The target is an iron-sulfur protein from Polyangiales, annotated as (2Fe-2S)-binding; the sequence below may be one domain of it. Proteins of this family typically hold their iron-sulfur cluster with cysteines and use it to pass electrons.

Target sequence: MPEITFESHDGSQKKTVNAPDGGALADLIDDNSAPIPFSCRSASCATCHIEVLQGEDLLLPPEEDEKDVLDAVLSAPPRFRLACCAKLRPGDGKVTVRAQNEY

The site combines a loop around Ser39 to Cys45 with a helical stretch from Glu64 to Ala72, continuing to Val73 and Ser75. It offers acidic side chains, small greasy patches and exposed backbone. The binder is a small bundle of three helices.

Starting binder: SRVIRRYVRIVHAQIREYMKKVRMLRARGASEREIEEVRNEFRMTMRRVIRKMIQKAARKGKRRAAERAARRLRREIARALAQ

Here is the predicted structure of the unmutated complex.
């Protein structure tokens, strides 16, 4: 089943979640108190941006709204996503993401 | 125009986050140099966001509307930078 680890920006906090049916990262983060900050939750502010350290292929590709923020606000390199938009697909494997902002 | 409204929303969210960050830095006694670095990053980000808005709007035939929105957004950004 997919396992996702959420790391805080400085790496001092980690939360690992088993999500056999996948799901929205925002829901997984909220339900498990993972250390990823949010503000707008609507692909506008980029407070929730994360680096995908492992398992990028287990995330659904970004939609246009997420791409706009990643490109225009962040000029983000390829492995960056917004946690408020990202969705984990069902399946096997491990995903690791790290917050790029402090709480 | 949906593209323009979306980018206006992005700029407004970025202004709010910038103002919050400056207020936090001042409250903890950050140097004027540190605050100026944040200001410069915000300025550069806003230029990029507006450029992308105009580019995307132009592909949909809405360049003039996007340029009008950009002039208004630039005034809002300037007011935020002045604080």
């Amino acid at each position: 089943m997919p396992e996702i680890t959420f790391e805080s920006h400085d790496g001092s906090q980690k939360k690992t979640v088993n999500a056999p049916d996948g799901g929205a990262l925002a829901d997984l983060i909220d339900d498990n108190s993972a250390p990823i900050p949010f503000s707008c939750r609507s692909a506008s502010c980029a407070t929730c941006h994360i680096e995908v350290l492992q398992g990028e292929d287990l995330l659904l590709p970004p939609e246009e709204d997420e791409k706009d923020v990643l490109d225009a606000v962040l000029s983000a390199p390829p492995r960056f996503r917004l946690a408020c938009c990202a969705k984990l697909r069902p399946g096997d494997g491990k995903v690791t993401v790290r917050a790029q902002n402090e709480y | 125009s949906r593209v323009i409204r979306r980018y206006v929303r992005i700029v407004h969210a970025q202004i709010r986050e910038y103002m919050k960050k400056v207020r936090m830095l001042r409250a903890r006694g950050a140097s004027e140099r540190e605050i100026e670095e944040v200001r410069n990053e915000f300025r550069m980000t806003m230029r990029r966001v507006i450029r992308k808005m105009i580019q995307k709007a132009a592909r949909k035939g809405k360049r003039r509307a996007a340029e009008r929105a950009a002039r208004r957004l630039r005034r809002e950004i300037a007011r935020a930078l002045a604080q």

Helix 1 of the binder lies along the loop and the acidic helix: Arg6, Tyr7, Ile10, Ala13, Gln14 and Glu17 all make contact. Helix 2 adds Thr45, Arg48, Val49, Lys52 and Lys56. Helix 3 stays off the target.

Everything here, structures and effects on binding alike, comes from a model's computed view of the interface, not from an experiment. Each candidate changes the incumbent, the best design so far, and replaces it only if predicted to bind better.

### Arg6, Gln14, Lys20 and Lys56

In the incumbent, binder Arg6 pairs with target Asp65 and hydrogen-bonds to the backbone of Ala43 and Asp65. Gln14 hydrogen-bonds to the backbone of Ser44 and Cys45, Lys56 pairs with Glu64 and Asp68, and Lys20 only grazes Ser39. Please excuse the basic question, but what do R6S, Q14F, K20T and K56P together do to predicted affinity for the target?

They reduce it, by a wide margin, and the incumbent stays. The model no longer places the binder dependably, so new contacts can't be read. A likely reason is the loss of two positive charges facing acidic residues, though the four changes can't be separated.

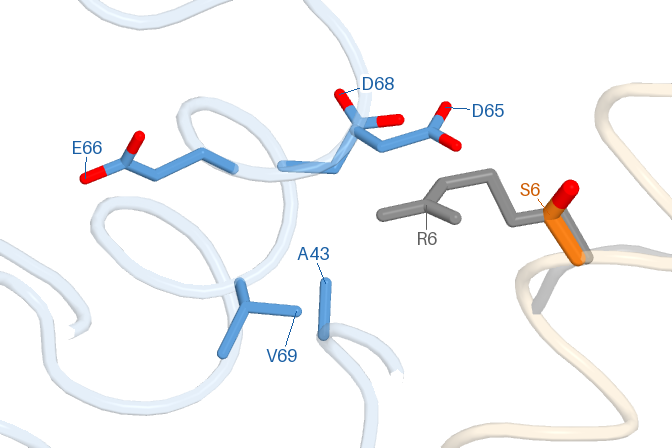
R6S laid onto the earlier design's pose, with the old side chain gray, the new one orange and target residues Ala43, Asp65, Glu66, Asp68 and Val69 blue. Each close-up shows one of several predicted models, with close polar atoms joined by dashes; the discussion ignores those that don't recur across predictions.

### Arg6 and Arg48

Arg6 still holds Asp65, while binder Arg48, on helix 2, hydrogen-bonds to Ser75 and to the backbone of Ala72 and Val73. Which direction does the predicted affinity move with R6E plus R48K?

Downward, and far. The incumbent stays, and again the modelled placement is too uncertain to list contacts. R6E probably sets a negative charge against the target's negative Asp65; how much R48K adds is unknown.

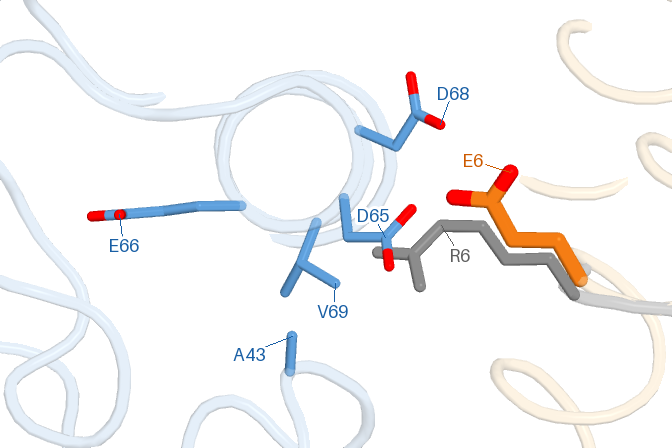
R6E, with target residues Ala43, Asp65, Glu66, Asp68 and Val69.

### Val49 and Lys52

Binder Val49 rests against target Ala72 and Val73. One helical turn on, Lys52 pairs with Asp71 and lies against Ala72. Before I put V49I and K52E on the order sheet, tell me: do they hurt predicted binding to the target?

Yes, binding is predicted to suffer, plainly though not drastically, and the incumbent stays. No trustworthy contacts emerge for either new residue. The likelier problem is K52E, which would bring like charges together at Asp71, but V49I isn't cleared.

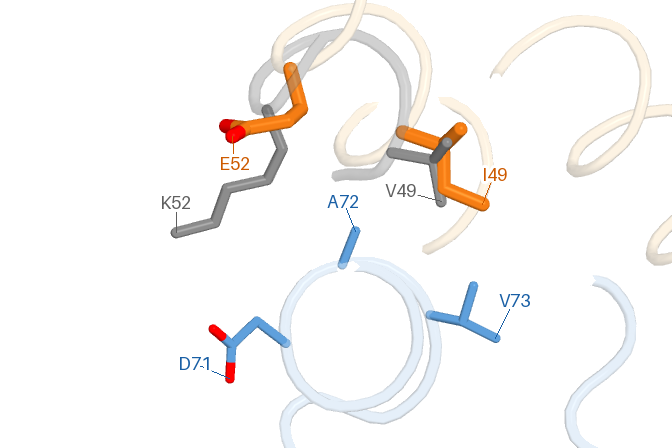
V49I and K52E, with target residues Asp71, Ala72 and Val73.

### Arg6, Ile10 and Lys20

Here R6E returns, joined by I10V and K20Y. Binder Ile10 sits on target Val69, next to Arg6's salt bridge with Asp65; Lys20 merely brushes Ser39. How is predicted binding affected by the three changes?

Negatively, and strongly; the incumbent stays. The pose is again unreliable. Charge repulsion at Asp65 remains a reasonable suspicion, now with a different set of companions.

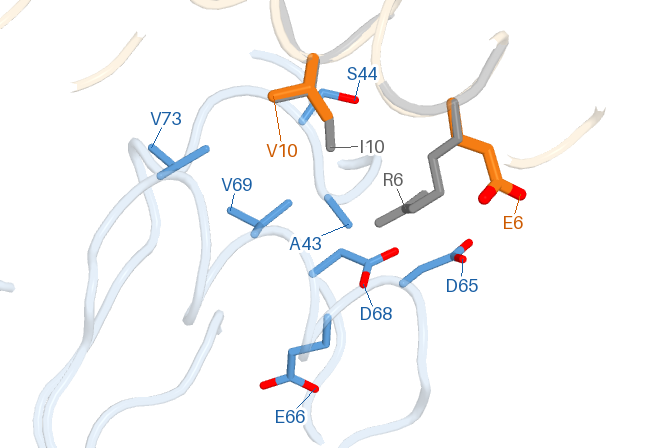
R6E and I10V laid onto the earlier design's pose, with target residues Ala43, Ser44, Asp65, Glu66, Asp68, Val69 and Val73.

### Gln14, Arg48, Val49 and Lys56

Gln14 and Arg48 both grip target backbone, Val49 covers Ala72 and Val73, and Lys56 faces Glu64 and Asp68. What do Q14F, R48N, V49L and K56M do to predicted affinity?

They lower it severely, so the incumbent stays, with no dependable contacts to report. Phe and Met can't supply the hydrogen bonds or the charge they replace, which may explain much of the drop. No single change can be blamed.

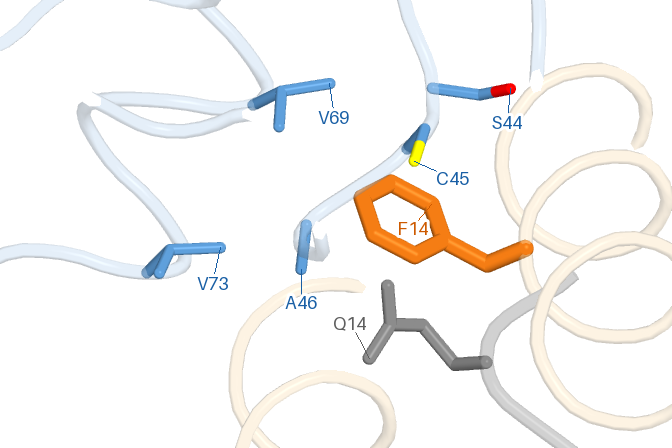
Q14F, with target residues Ser44, Cys45, Ala46, Val69 and Val73.

### Thr45 and Lys52

Binder Thr45 touches target Val73, and Lys52 pairs with Asp71. The changes are T45S, slightly smaller, and K52R, which keeps the charge. Which direction does predicted affinity move?

Downward, by a plain step, and the incumbent stays. This time the pose is readable. Arg52 bridges to both Asp68 and Asp71, and Gln14 gains contact with Cys45, but Ser45 has only a faint touch on Ala72 and Val73. Less greasy surface at position 45 may be the cost, since the charge pairing survives.

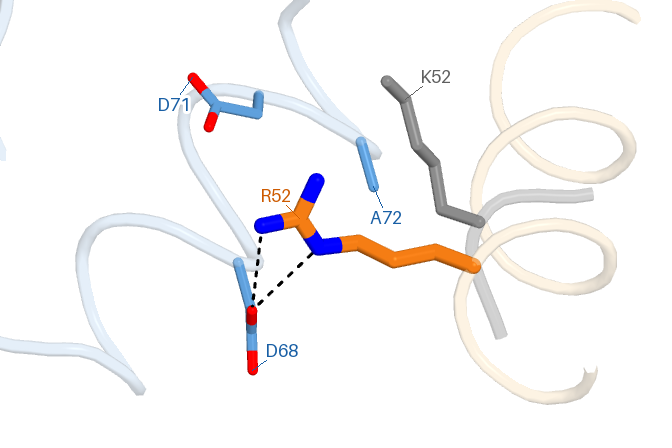
K52R, with target residues Asp68, Asp71 and Ala72.

### Met19, Glu67 and Leu81

None of these binder residues has a lasting contact with the target: Met19 is on helix 1, Glu67 and Leu81 on helix 3. Before M19R, E67R and L81I go on the order sheet, do they hurt predicted binding?

No, they're essentially neutral, and without a gain the incumbent stays. The new residues don't reach the target either, which fits the flat result.

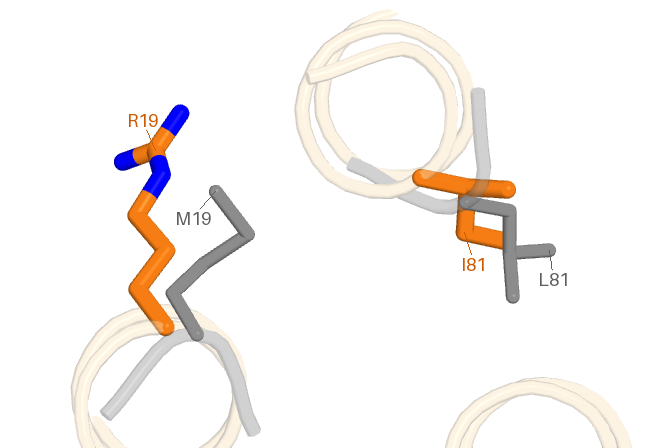
M19R and L81I, with no target residue close enough to be drawn.

### Ile10, Lys20, Val49 and Lys52

Ile10 covers target Val69 and Val49 covers Ala72 and Val73; Lys52 pairs with Asp71, and Lys20 hardly meets Ser39. How is predicted binding affected by I10N, K20Y, V49T and K52R?

Very negatively. The incumbent stays, and the binder's placement can't be trusted. Two greasy contacts are given polar side chains at once, a plausible cause, though the other two changes travel with them.

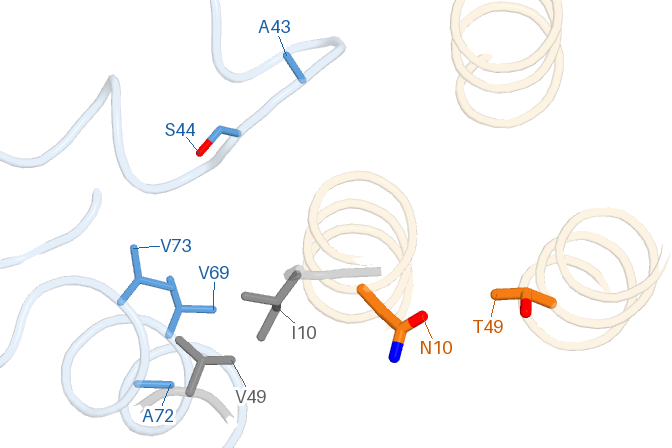
I10N and V49T, with target residues Ala43, Ser44, Val69, Ala72 and Val73.

### Ile10 and Lys20

A gentler version keeps position 10 greasy: I10V, with K20N. Ile10 starts on target Val69, and Lys20 has just a passing contact with Ser39. What does this pair do to predicted affinity?

It reduces it, plainly, and the incumbent stays. Val10 now touches Ser44 instead of Val69, and Asn20 touches nothing lasting. The shorter side chain probably gives up a good greasy contact, although K20N may contribute.

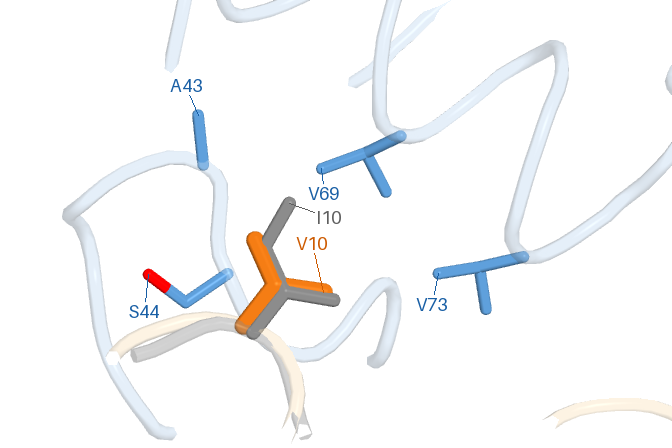
I10V, with target residues Ala43, Ser44, Val69 and Val73.

### Arg6 and Lys52

Arg6 pairs with target Asp65, Lys52 with Asp71. Which way does predicted affinity go when both become greasy, as R6I and K52V?

Downward, by a clear step; the incumbent stays. Contacts can't be assigned with confidence. Two acidic residues on the target probably lose their positive partners, and the model can't say which loss matters more.

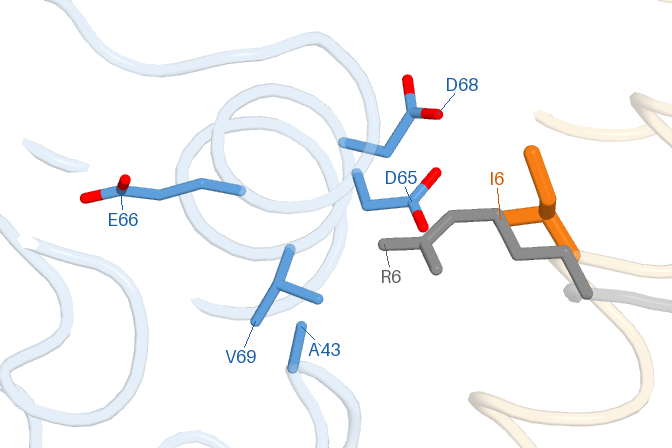
R6I, with target residues Ala43, Asp65, Glu66, Asp68 and Val69.

### Arg9, Ala13 and Gln14

Small Ala13 nestles against target Ser44 and Cys45, Gln14 hydrogen-bonds to their backbone, and Arg9 lightly meets Ser44. Do R9I, A13L and Q14M hurt predicted binding?

Yes, badly, and the incumbent stays without a reliable new pose to inspect. Met can't replace the hydrogen bonds of Gln14, a likely part of the loss; the bulkier Leu13 may matter too.

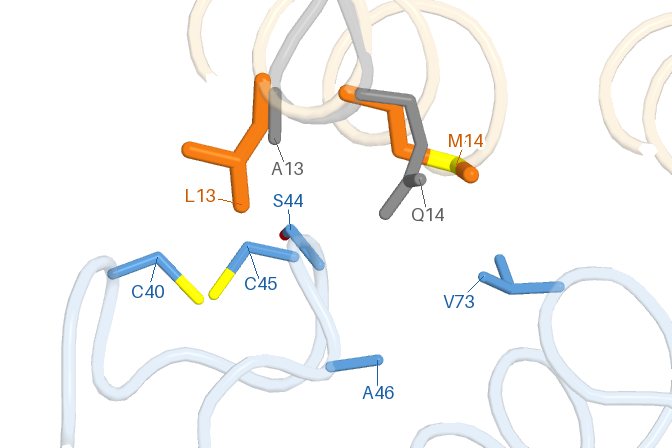
Q14M and A13L laid onto the earlier design's pose, with target residues Cys40, Ser44, Cys45, Ala46 and Val73.

### Glu37 and Thr45

Glu37, on helix 2, doesn't touch the target, while Thr45 leans on Val73. How is predicted binding affected by E37A and T45I?

Positively, by a plain step. Both changes are carried forward in a new incumbent. Ile45 stays on Val73, and its larger greasy surface probably suits that neighbour better. The gain comes even though Arg6 loses its hydrogen bonds to the backbone of Ala43 and Asp65 in this model. E37A could also help, with no contact to show how.

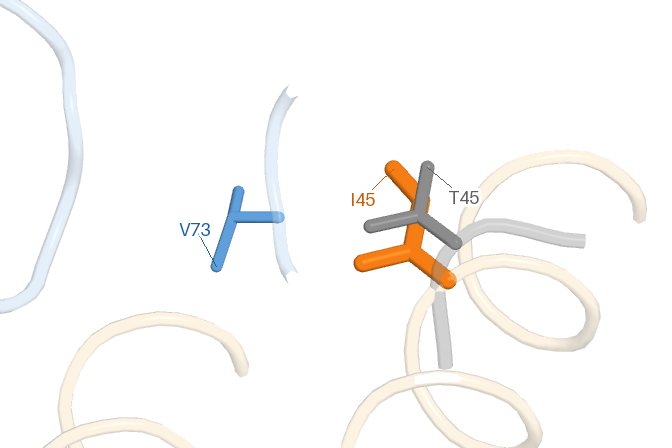
T45I, with target residue Val73.

### Glu17, Arg48 and Val49

Binder Glu17 hydrogen-bonds to target Ser39 and touches Cys45. Arg48 holds Ser75 and the backbone of Ala72 and Val73, beside Val49. What do E17D, R48W and V49M do to predicted affinity?

They cut it heavily, so the incumbent stays; the new contacts are unclear. Trp can't reproduce arginine's set of hydrogen bonds, a likely contributor among three changes.

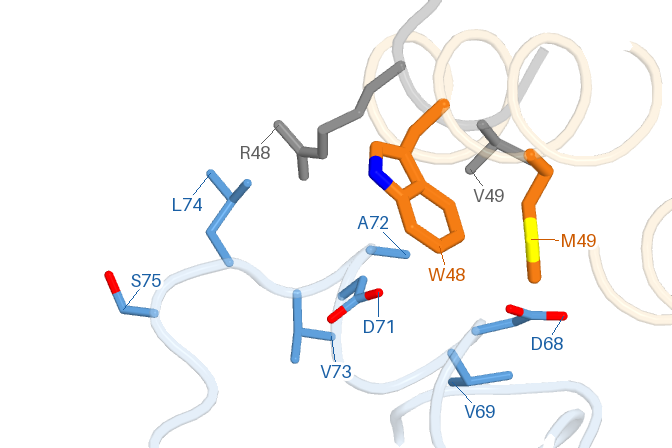
R48W and V49M, with target residues Asp68, Val69, Asp71, Ala72, Val73, Leu74 and Ser75.

### Ile4, Tyr7, Glu32 and Arg47

Only Tyr7 meets the target here, hydrogen-bonding to Asp68 and lying against it. Ile4, Glu32 and Arg47 are all clear of the surface. Which direction does predicted affinity move with I4P, Y7W, E32R and R47E?

Upward, plainly, and all four changes enter the new incumbent. Trp7 gives up the hydrogen bond but covers both Asp68 and Ala72, and Arg48 also settles on Ala72. The broader aromatic surface may help, but the three changes away from the interface could share the credit.

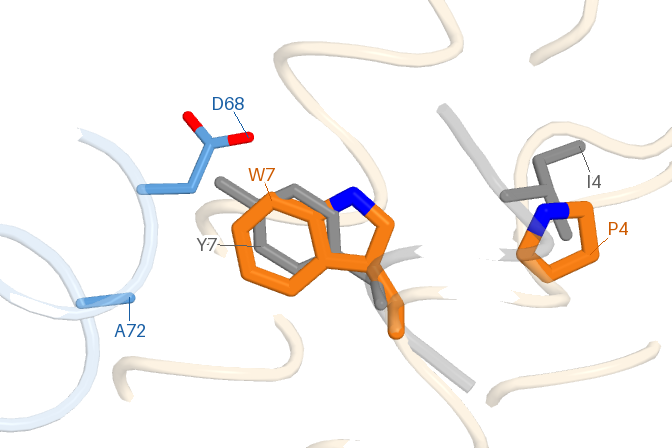
Y7W and I4P, with target residues Asp68 and Ala72.

### Arg9, Glu17 and Lys60

Glu17 hydrogen-bonds to target Ser39 and touches Cys45, Arg9 skims Ser44, and Lys60 skims Glu64. Before ordering R9H, E17N and K60S: do they hurt predicted binding?

Yes, to a plain degree, and the incumbent stays. Asn17 hydrogen-bonds to the backbone of Cys45 but drops Ser39. His9 still skims Ser44, Ser60 loses touch with Glu64, and Lys52 no longer lies against Asp71. The lost Ser39 bond is one plausible cost among several.

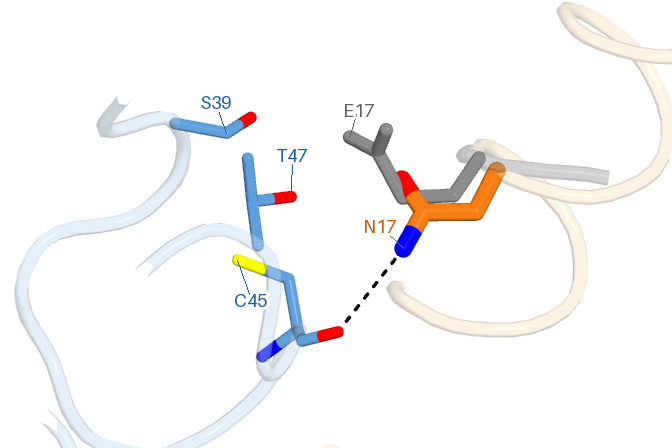
E17N, with target residues Ser39, Cys45 and Thr47.

### Glu41, Lys60 and Lys62

Lys60 is loosely near target Glu64; Glu41 and Lys62 are off the target. How is predicted binding affected by E41Y, K60E and K62E?

Positively, by a plain step, and all three changes join the incumbent. Contacts don't explain it well. Glu60 puts a like charge near Glu64, which should be unfavourable on its own. Elsewhere, Arg6 hydrogen-bonds to Ser44 and the backbone of Ala43, and Glu17 gains Thr47, while Arg6 loses a salt bridge with Asp68 and Arg48 its contact with Ala72.

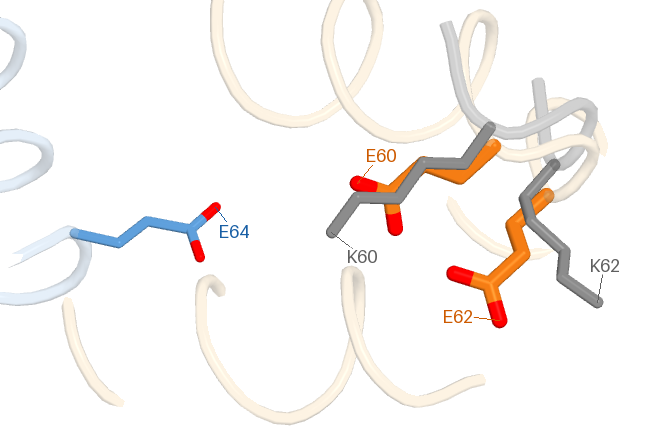
K60E and K62E, with target residue Glu64.

### Arg6, Ala13, Arg28 and Lys56

Arg6 now holds Asp65, Ser44 and nearby backbone. Ala13 sits on Ser44 and Cys45, Arg28 pairs with target Glu102, and Lys56 pairs with Glu64 and Asp68. What do R6H, A13G, R28Y and K56P do to predicted affinity?

They reduce it drastically, and the incumbent stays. The pose becomes unreliable. Weakening or removing positive charge opposite several acidic residues is a likely reason, but the changes come as a block.

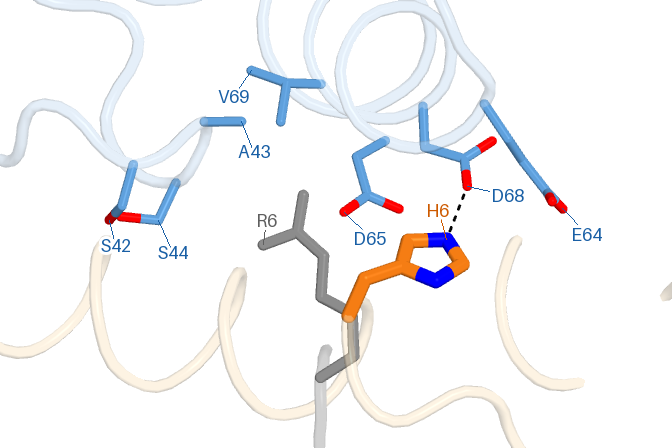
R6H, with target residues Ser42, Ala43, Ser44, Glu64, Asp65, Asp68 and Val69.

### Arg48 and Lys52

Arg48 hydrogen-bonds to Ser75 and the backbone of Ala72 and Val73; Lys52 pairs with Asp71. Which direction does predicted affinity move with R48L and K52E?

Downward, a long way, and the incumbent stays. Neither new residue keeps a lasting contact. Arg28 loses Glu102, Ile45 loses Val73 and Lys56 loses Glu64. Leu48 can't make the old hydrogen bonds and Glu52 would repel Asp71, so both probably hurt.

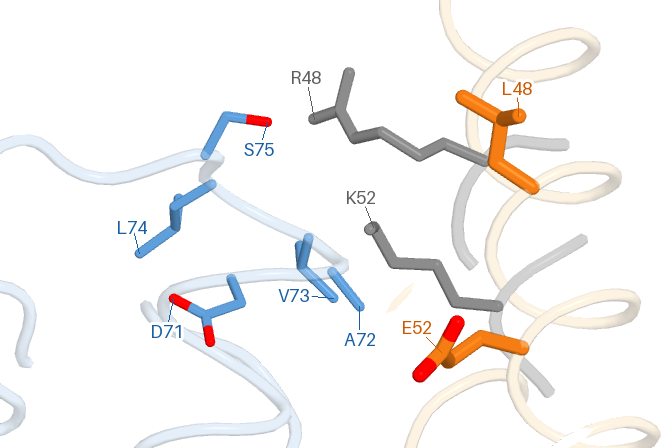
R48L and K52E, with target residues Asp71, Ala72, Val73, Leu74 and Ser75.

### The final design

The best design is the incumbent carrying E37A, T45I, then I4P, Y7W, E32R, R47E, then E41Y, K60E, K62E. It is predicted to bind far better than the start, with a confidently modelled interface.

Final binder: SRVPRRWVRIVHAQIREYMKKVRMLRARGASRREIEAVRNYFRMIMERVIRKMIQKAAREGERRAAERAARRLRREIARALAQ

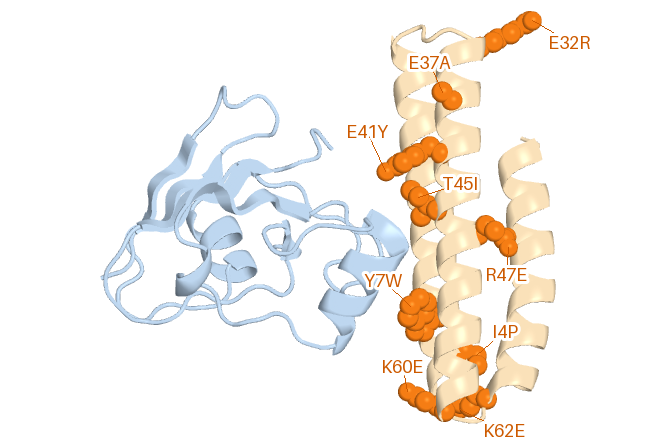
The whole final complex, target pale blue and binder pale orange, with the side chains that differ from the start as orange spheres.

### What this target wants from a binder

The predictions favor positive charge facing the target's acidic helix. Arg6 serves Asp65, Lys52 serves Asp71, and Lys56 serves Glu64 and Asp68. Negative or greasy replacements at 6 and 52 appear only in losing candidates, as do Pro and Met at 56. K52R keeps its charge in the one readable model, yet never appears in a winner, so lysine is the safer choice there. In the final model Arg28 also pairs with Glu102.

Hydrogen bonding matters along the exposed backbone. Gln14 at Ser44 and Cys45, and Arg48 at Ala72 and Val73, look hard to replace: Phe and Met fail at 14, and Lys, Asn, Trp and Leu at 48, always alongside other changes. Glu17 is favored near Ser39 over Asp or Asn, with the same doubt.

Greasy side chains suit the patches between. Ile10 fits Val69, Val49 fits Ala72 and Val73, and Ile45 seems better than Thr or Ser against Val73. Trp7 looks good over Asp68 and Ala72. Ala13 is best left small but not reduced to Gly. In the final model Lys20 and Met24 lie against Tyr103, though position 20 was never tested alone.

Avoid acidic residues at 6 and 52, and avoid trading the hydrogen bonds at 14 and 48 for greasy bulk. Glu60 is a caution against applying the charge rule everywhere: it sits near Glu64 in a winning design, for reasons the contacts leave open.